# Substitutions in a minibinder against a DUF302 domain-containing protein

The target was a DUF302 domain-containing protein from Cyanophyceae.

Target sequence: MSYEEWHSAKSGYKSVLENIPRLGHTYLAHMPWLIDQIIESKYALIFFPGRSHMNLFIQPTFELDIDEHYWIVIHPKASWFTLHYCYLDGEDIFTYDEYKVVLKEVKNLLLKLMERLEQWKLENLPI

Starting binder sequence: GLTLEEIMKELNFTDDPFGVFLFYVAEVPDEDDFEKEVDEEGGVTRYRATRDQIKELAEKGKVYARELYKSLL

Backbone model:
């Protein structure tokens, strides 16, 4: 089920790059490749994509519940990625850990964050 | 080219306060409005925000996003 959503998200970034070619000089150009890394992993069957502005959300369920869920956001910048690992920390305080990485490093970081998110999902959400 | 509205649609613009908040904080350097800490070992920056702070910053983010999209193309 989620696998088809990842292919749709990839196509969305390709459409952006086609229709707004100036963005091809930013790290947005690498988003189809990054989604392919997710598709080639076990995580394409575990998580769901969301898109907002230029950002890719990696969500534990089809619809994100910001009141209960942890999730990951990838923001392609001019020459780096900013990644956020998002969660509630205690009583209704939204918390996010921020990582800035270059293209060479992004896959390994993302795999680590997705492993962490998978563990959270297994412990907190129904199968 | 595309109009501003067409650019906004292509970039999947949203008025959802949480999405706009995350977009804004990723685009603009640290604001004094955030509680911030740095992980001593890893250099990871952690931010905390209340829902009221998120709503306030989302309003700024809407303005910023529209200006950014005008200037991108």
């Amino acid at each position: 089920m989620s696998y088809e959503e990842w292919h749709s998200a990839k196509s969305g970034y390709k459409s952006v790059l086609e229709n707004i070619p100036r963005l091809g000089h930013t790290y947005l150009a690498h988003m189809p490749w990054l989604i392919d890394q997710i598709i080639e992993s076990k995580y394409a069957l575990i998580f769901f994509p969301g898109r907002s502005h230029m950002n890719l959300f990696i969500q534990p369920t089809f619809e994100l519940d910001i009141d209960e869920h942890y999730w990951i956001v990838i923001h392609p910048k001019a020459s780096w990625f900013t990644l956020h690992y998002c969660y509630l920390d205690g009583e209704d305080i939204f918390t996010y850990d921020e990582y800035k990485v270059v293209l060479k490093e992004v896959k390994n970081l993302l795999l680590k964050l997705m492993e962490r998110l998978e563990q959270w999902k297994l412990e907190n959400l129904p199968i | 080219g595309l109009t501003l509205e067409e650019i906004m649609k292509e970039l999947n613009f949203t008025d959802d306060p949480f999405g706009v908040f995350l977009f804004y904080v990723a685009e603009v350097p640290d604001e004094d409005d955030f509680e911030k800490e740095v992980d001593e070992e890893g250099g990871v920056t952690r931010y905390r925000a209340t829902r009221d702070q998120i709503k306030e910053l989302a309003e700024k983010g809407k303005v910023y996003a529209r200006e950014l999209y005008k200037s991108l193309l």

All structures and binding effects were computed rather than measured.

## 1. F13V

F13V improved predicted affinity over the starting design and was carried forward. In the binder loop after helix 1, both phenylalanine and the smaller valine packed against target His53. Binder Leu11 lost contact with target Met54, and binder Asn12 lost its backbone hydrogen bond to target His53, so the contacts did not explain the gain.

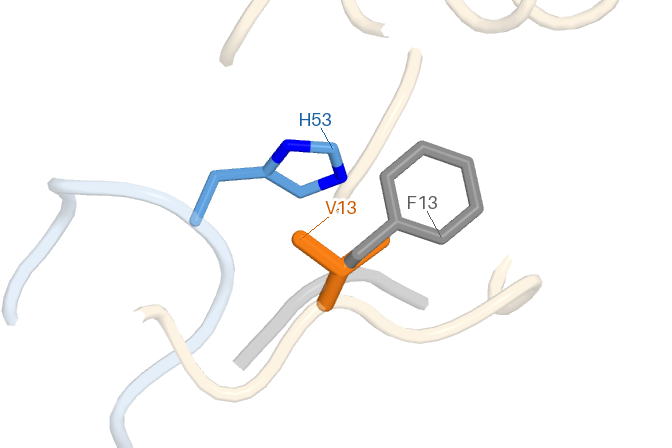
F13V beside target His53, with the old side chain in gray, the new one in orange and the target in blue. The close-ups each come from a single predicted structure, whose polar contacts are dashed; the text counts only contacts that most of the models share.

## 2. R51L

After R51L, the binder was expected to bind far more loosely than the parent, the best design so far. Binder Arg51, in helix 3, had formed salt bridges with target Asp67 and Asp92, whereas this candidate could not be placed reliably. A hydrophobic side chain may have been ill suited to these charged loops.

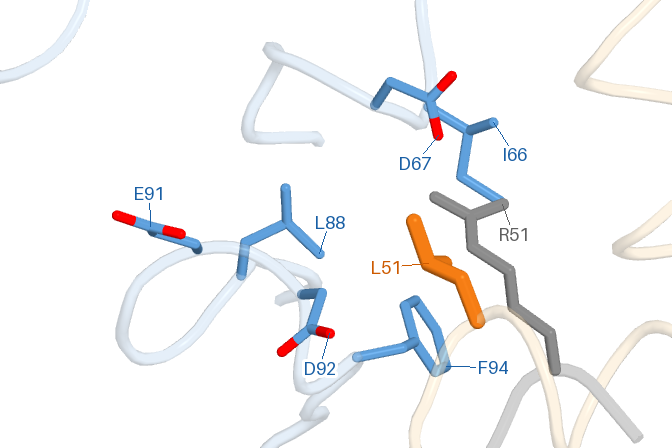
R51L near target Asp67, Glu91 and Asp92.

## 3. I7V and L11Q

The computed effect of I7V with L11Q on affinity was strongly detrimental. In the parent's helix 1, Ile7 had rested against target Ile20, and Leu11 against target Val16 and His53. No dependable binding mode emerged. Shortening one side chain and making the other polar probably eroded hydrophobic packing, although their effects could not be separated.

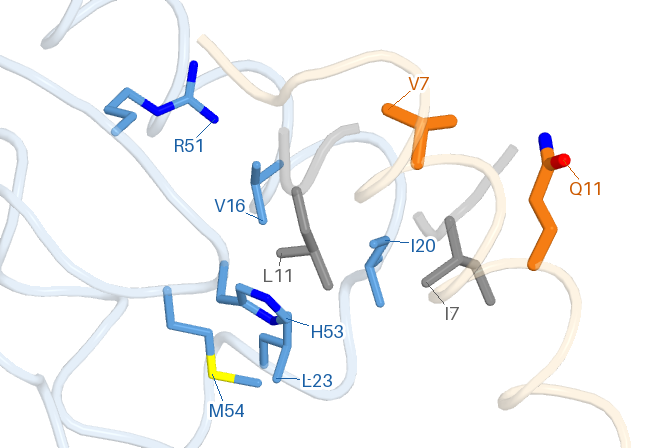
I7V and L11Q overlaid on the parent's pose, near target Val16, Ile20 and His53.

## 4. R51I

With R51I, modelled binding fell sharply. The parent's salt bridges to target Asp67 and Asp92 gave way to an uncertain complex. The agreement with leucine suggested that nonpolar character mattered more here than side-chain branching.

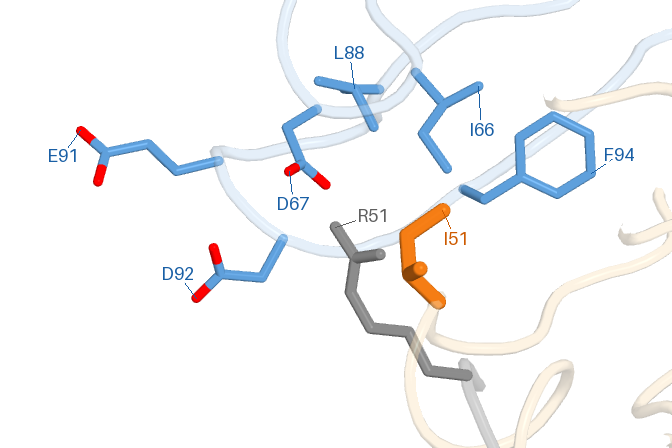
R51I near target Ile66, Asp67 and Asp92.

## 5. G19R

Predicted affinity for the G19R candidate went up, and it became the parent. Binder Gly19, in helix 2, had only grazed target Phe57, whereas arginine packed against both Ser52 and Phe57. Binder Leu22 also gained contact with that ring, although binder Asn12 and Thr14 lost hydrogen bonds. No new salt bridge appeared, so the long side chain plausibly helped by filling vacant space.

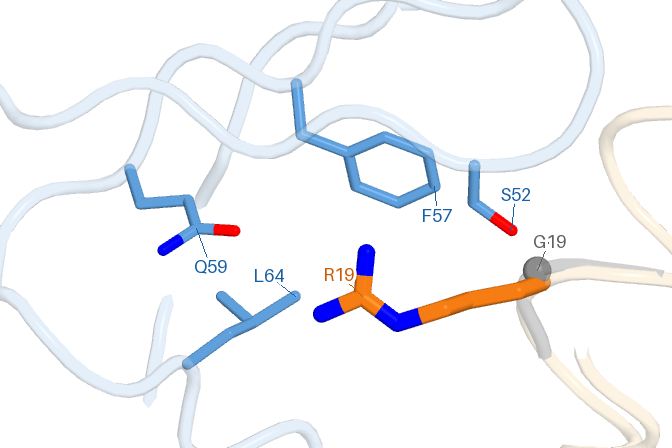
G19R with target Ser52, Phe57, Gln59 and Leu64.

## 6. F23L and A26M

F23L with A26M greatly diminished predicted affinity relative to the parent. In binder helix 2, Leu23 kept the contact with target His53 but not His75. Binder Met26 retained alanine's contacts with target His75 and Lys77 and also reached Thr82 and His84. These changes did not readily explain so large a decline; the missing ring, crowding by methionine or both may have contributed.

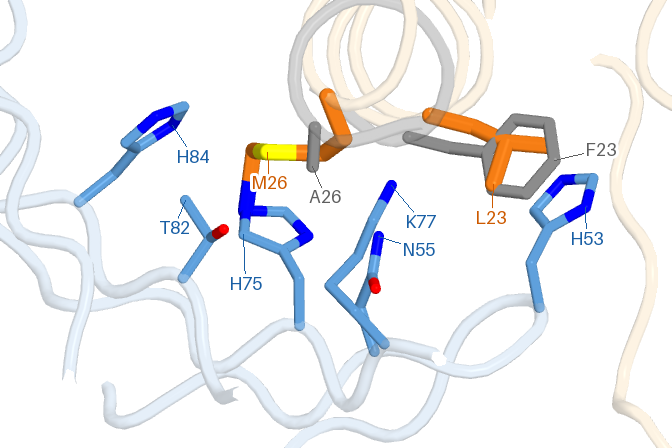
F23L and A26M among target His53, His75, Thr82 and His84.

## 7. F18M and F34L

After F18M and F34L, the binder was predicted to bind more tightly, and both substitutions were kept. In helix 2, binder Met18 preserved packing with target Ile66 and Phe94 and added Trp71. In a binder loop, Leu34 settled against target Tyr96, which phenylalanine had scarcely reached. The aliphatic side chains may have fitted this aromatic surface better, but neither was tested alone.

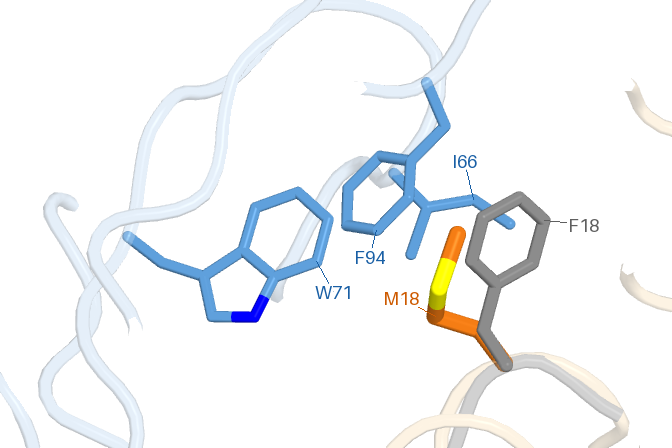
F18M with target Ile66, Trp71 and Phe94.

## 8. E10F

No appreciable effect on affinity was expected from E10F, which was not kept. In helix 1, binder Glu10 had hydrogen-bonded to target Ser15, Val16 and Asn19 and touched Ile20. Phenylalanine retained only the packing against target Asn19 and a backbone hydrogen bond to target Arg51. Glutamate's polar contacts may have offered little net benefit, since water competes for such groups.

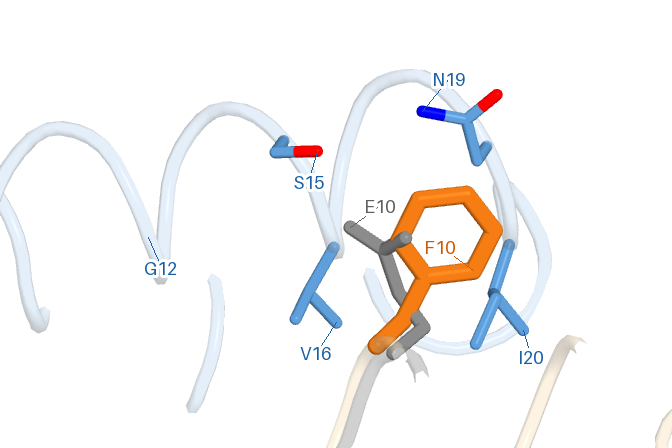
E10F beside target Ser15, Val16, Asn19 and Ile20.

## 9. R48K and R51D

With R48K and R51D, modelled binding held steady, and the parent stayed in place. In binder strand 2, Lys48 preserved arginine's salt bridge to target Asp89 and its packing with Ile93 and Thr95. Binder Asp51 made no persistent target contact. The bridges to target Asp67 and Asp92 thus seemed dispensable, at least in this pairing, pointing to hydrophobicity as the difficulty with leucine and isoleucine.

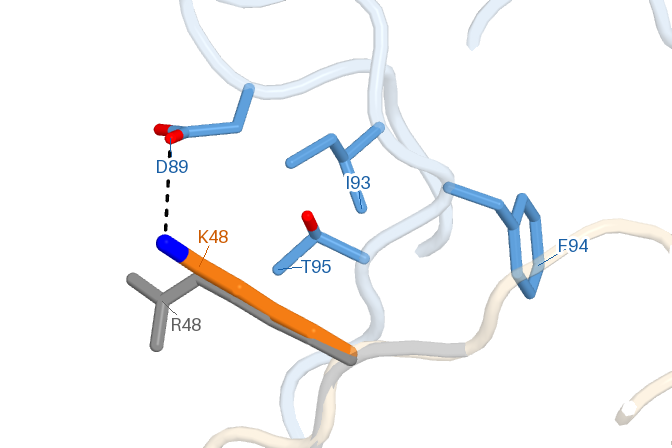
R48K with target Asp89, Ile93 and Thr95.

## 10. R51K

Predicted affinity for the R51K candidate stayed about the same, and arginine was retained. Lysine kept the positive charge but only brushed target Asp67 and Asp92. This supported the inference that binder position 51 needed polarity more than firm salt bridges.

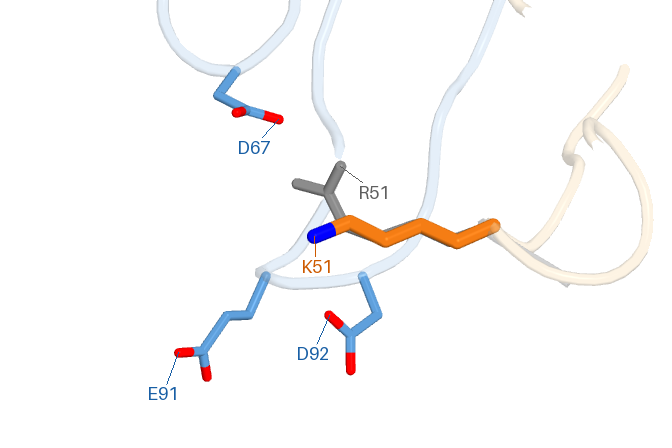
R51K near target Asp67, Glu91 and Asp92.

## 11. A49V

A49V roughly retained the parent's predicted affinity and was not carried forward. In binder strand 2, valine kept alanine's backbone hydrogen bond to target Phe94 and added packing against that residue. Binder Ala26 lost its backbone hydrogen bond to target Lys77, possibly offsetting any gain.

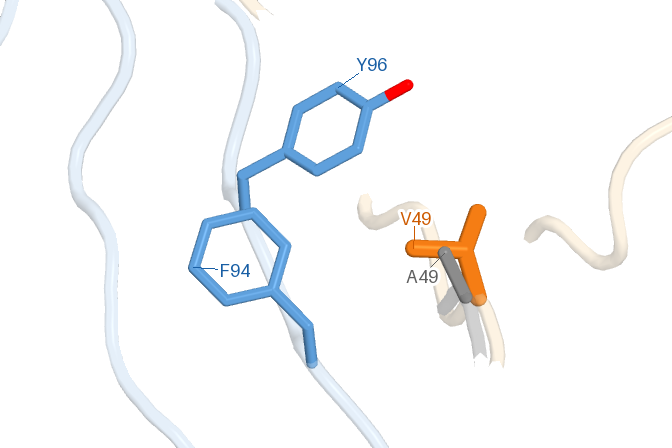
A49V beside target Phe94 and Tyr96.

## 12. A49I

After A49I, the binder was expected to bind much as before, so alanine remained. Isoleucine likewise added packing to the backbone pairing with target Phe94. Binder Glu27 gained a salt bridge to target Lys77, while binder Ala26 lost its bond to that lysine and binder Leu22 lost contact with target Cys86. Extra bulk appeared tolerated but unrewarded.

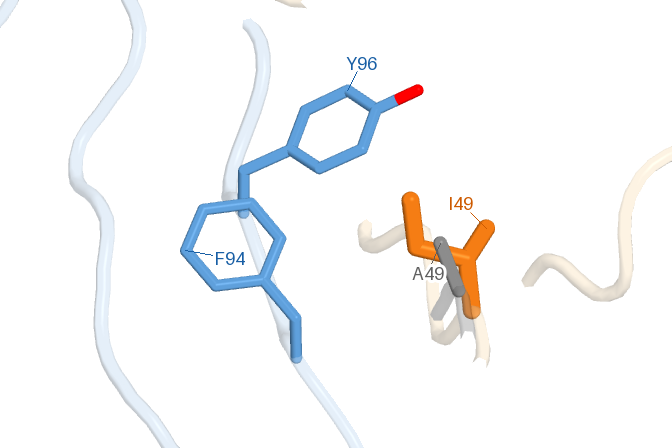
A49I beside target Phe94 and Tyr96.

## 13. L72Y

The computed effect of L72Y on affinity was negligible, and it was not adopted. In helix 3, binder Leu72 had lain against target Ile20 and Leu23. Tyrosine kept these contacts and extended to target Arg22, so leucine presumably already covered the useful hydrophobic surface.

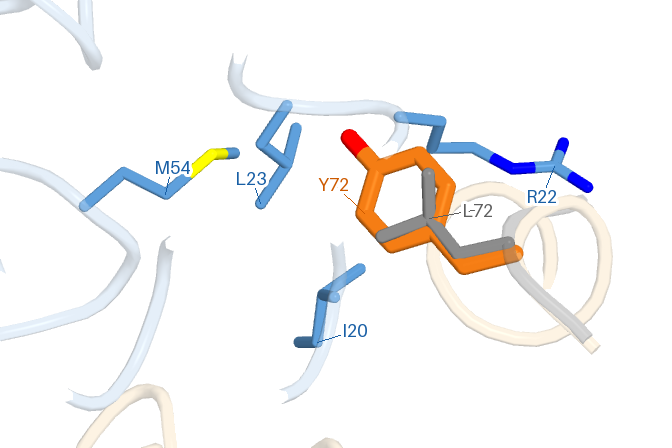
L72Y with target Ile20, Arg22 and Leu23.

## 14. T50W

With T50W, modelled binding dropped steeply. In strand 2, binder Thr50 had made glancing contact with target Asp92 and Ile93, but tryptophan found no stable partner. The binder shifted, and its Leu2, Ile7 and Glu10 lost interactions with target Asn19, Ile20 and Ser15, respectively. The bulky ring may have disturbed how the whole binder was seated.

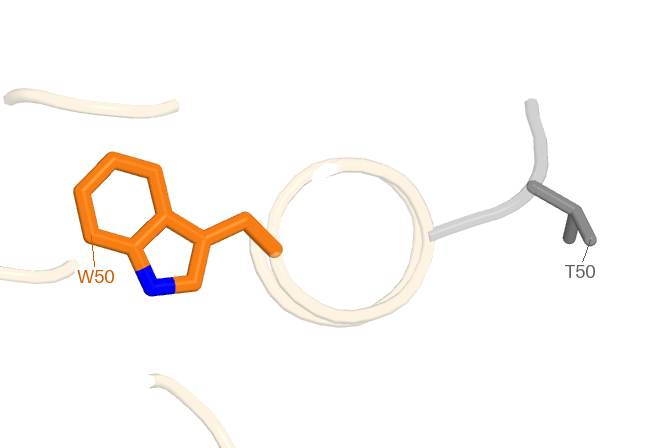
T50W, with the parent overlaid on the candidate's pose.

## 15. V44R

Predicted affinity for the V44R candidate was essentially unchanged, and valine was kept. In binder strand 2, both residues packed against target Asp97 and Tyr99, and arginine formed no salt bridge with the aspartate. Binder Glu27 gained one with target Lys77, without evident benefit.

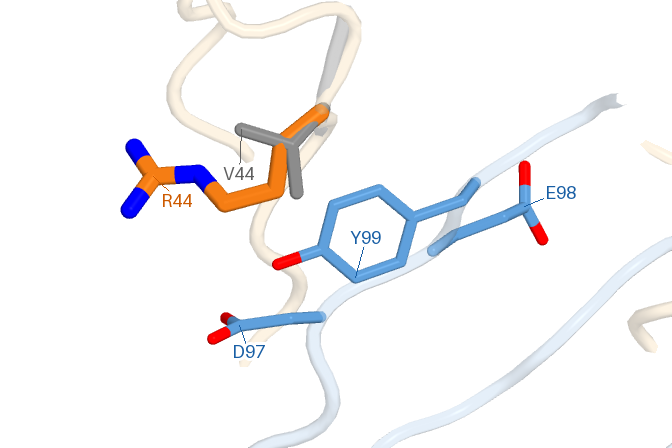
V44R with target Asp97, Glu98 and Tyr99.

## 16. Y47F and R48I

Y47F with R48I severely diminished predicted affinity, and no credible placement was found. In the parent's strand 2, Tyr47 had paired with the backbone of target Tyr96 and packed against Tyr96 and Glu98, while binder Arg48 had bridged to target Asp89. Removing a hydroxyl and a positive charge probably suited this acidic surface poorly, though neither substitution was isolated.

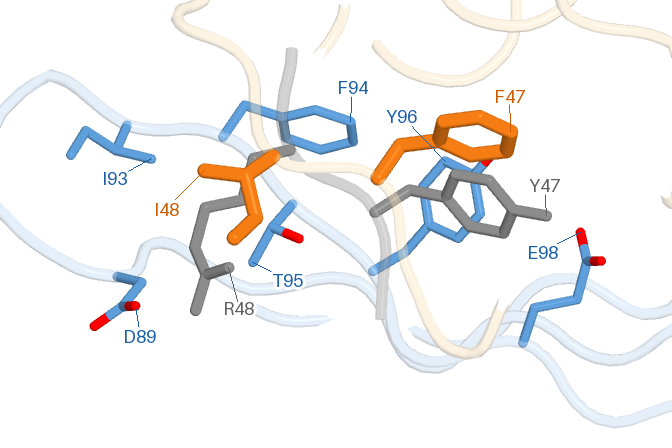
Y47F and R48I near target Asp89, Tyr96 and Glu98.

## 17. Y69V

After Y69V, the binder was predicted to bind about as well as the parent, which was retained. In helix 3, binder Tyr69 had hydrogen-bonded to target His53 and touched Met54, whereas valine made no lasting contact. A restored backbone hydrogen bond between binder Asn12 and target His53 may have helped compensate.

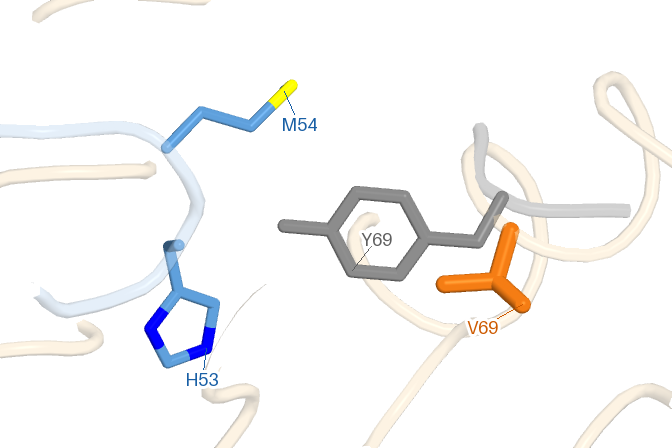
Y69V near target His53 and Met54.

## Final design and target preferences

The best design was candidate 7, which carried F13V, F18M, G19R and F34L and was predicted to bind far better than the starting design.

Final binder sequence: GLTLEEIMKELNVTDDPMRVFLFYVAEVPDEDDLEKEVDEEGGVTRYRATRDQIKELAEKGKVYARELYKSLL

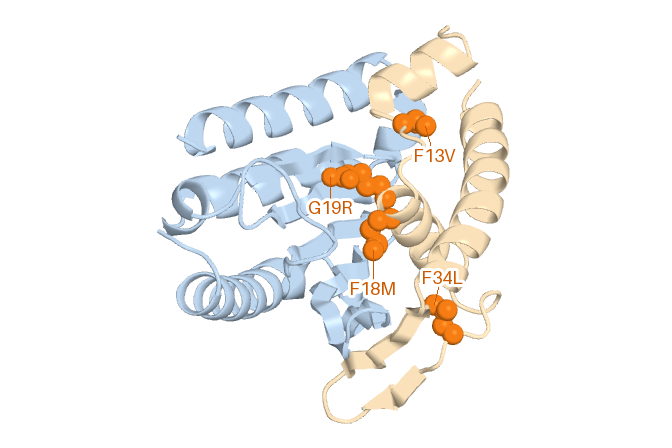
The final complex, with the target in pale blue, the binder in pale orange and the substituted side chains as orange spheres.

The predictions favored close packing against the target's aromatic residues Phe57, Trp71, Phe94 and Tyr96. The binder supplied this through Phe21, Leu22, Val25, a long arginine in place of glycine at position 19, and the jointly introduced Met18 and Leu34. Nearer target Val16, Ile20 and His53, the models preferred the binder's hydrophobic Ile7 and Leu11 pair, and valine over phenylalanine at position 13.

Binder strand 2 paired with the backbone of target Phe94, Tyr96 and Glu98. The favored designs had tyrosine at binder position 47, a positive side chain at 48 facing target Asp89, and a charged residue at 51, apparently of either sign. Larger side chains at binder positions 44, 49 and 72 brought no predicted gain, and the side-chain hydrogen bonds of Glu10 and Tyr69 seemed expendable.

The predictions argued against leucine or isoleucine at binder position 51, tryptophan at 50, and the combinations I7V with L11Q, F23L with A26M, and Y47F with R48I.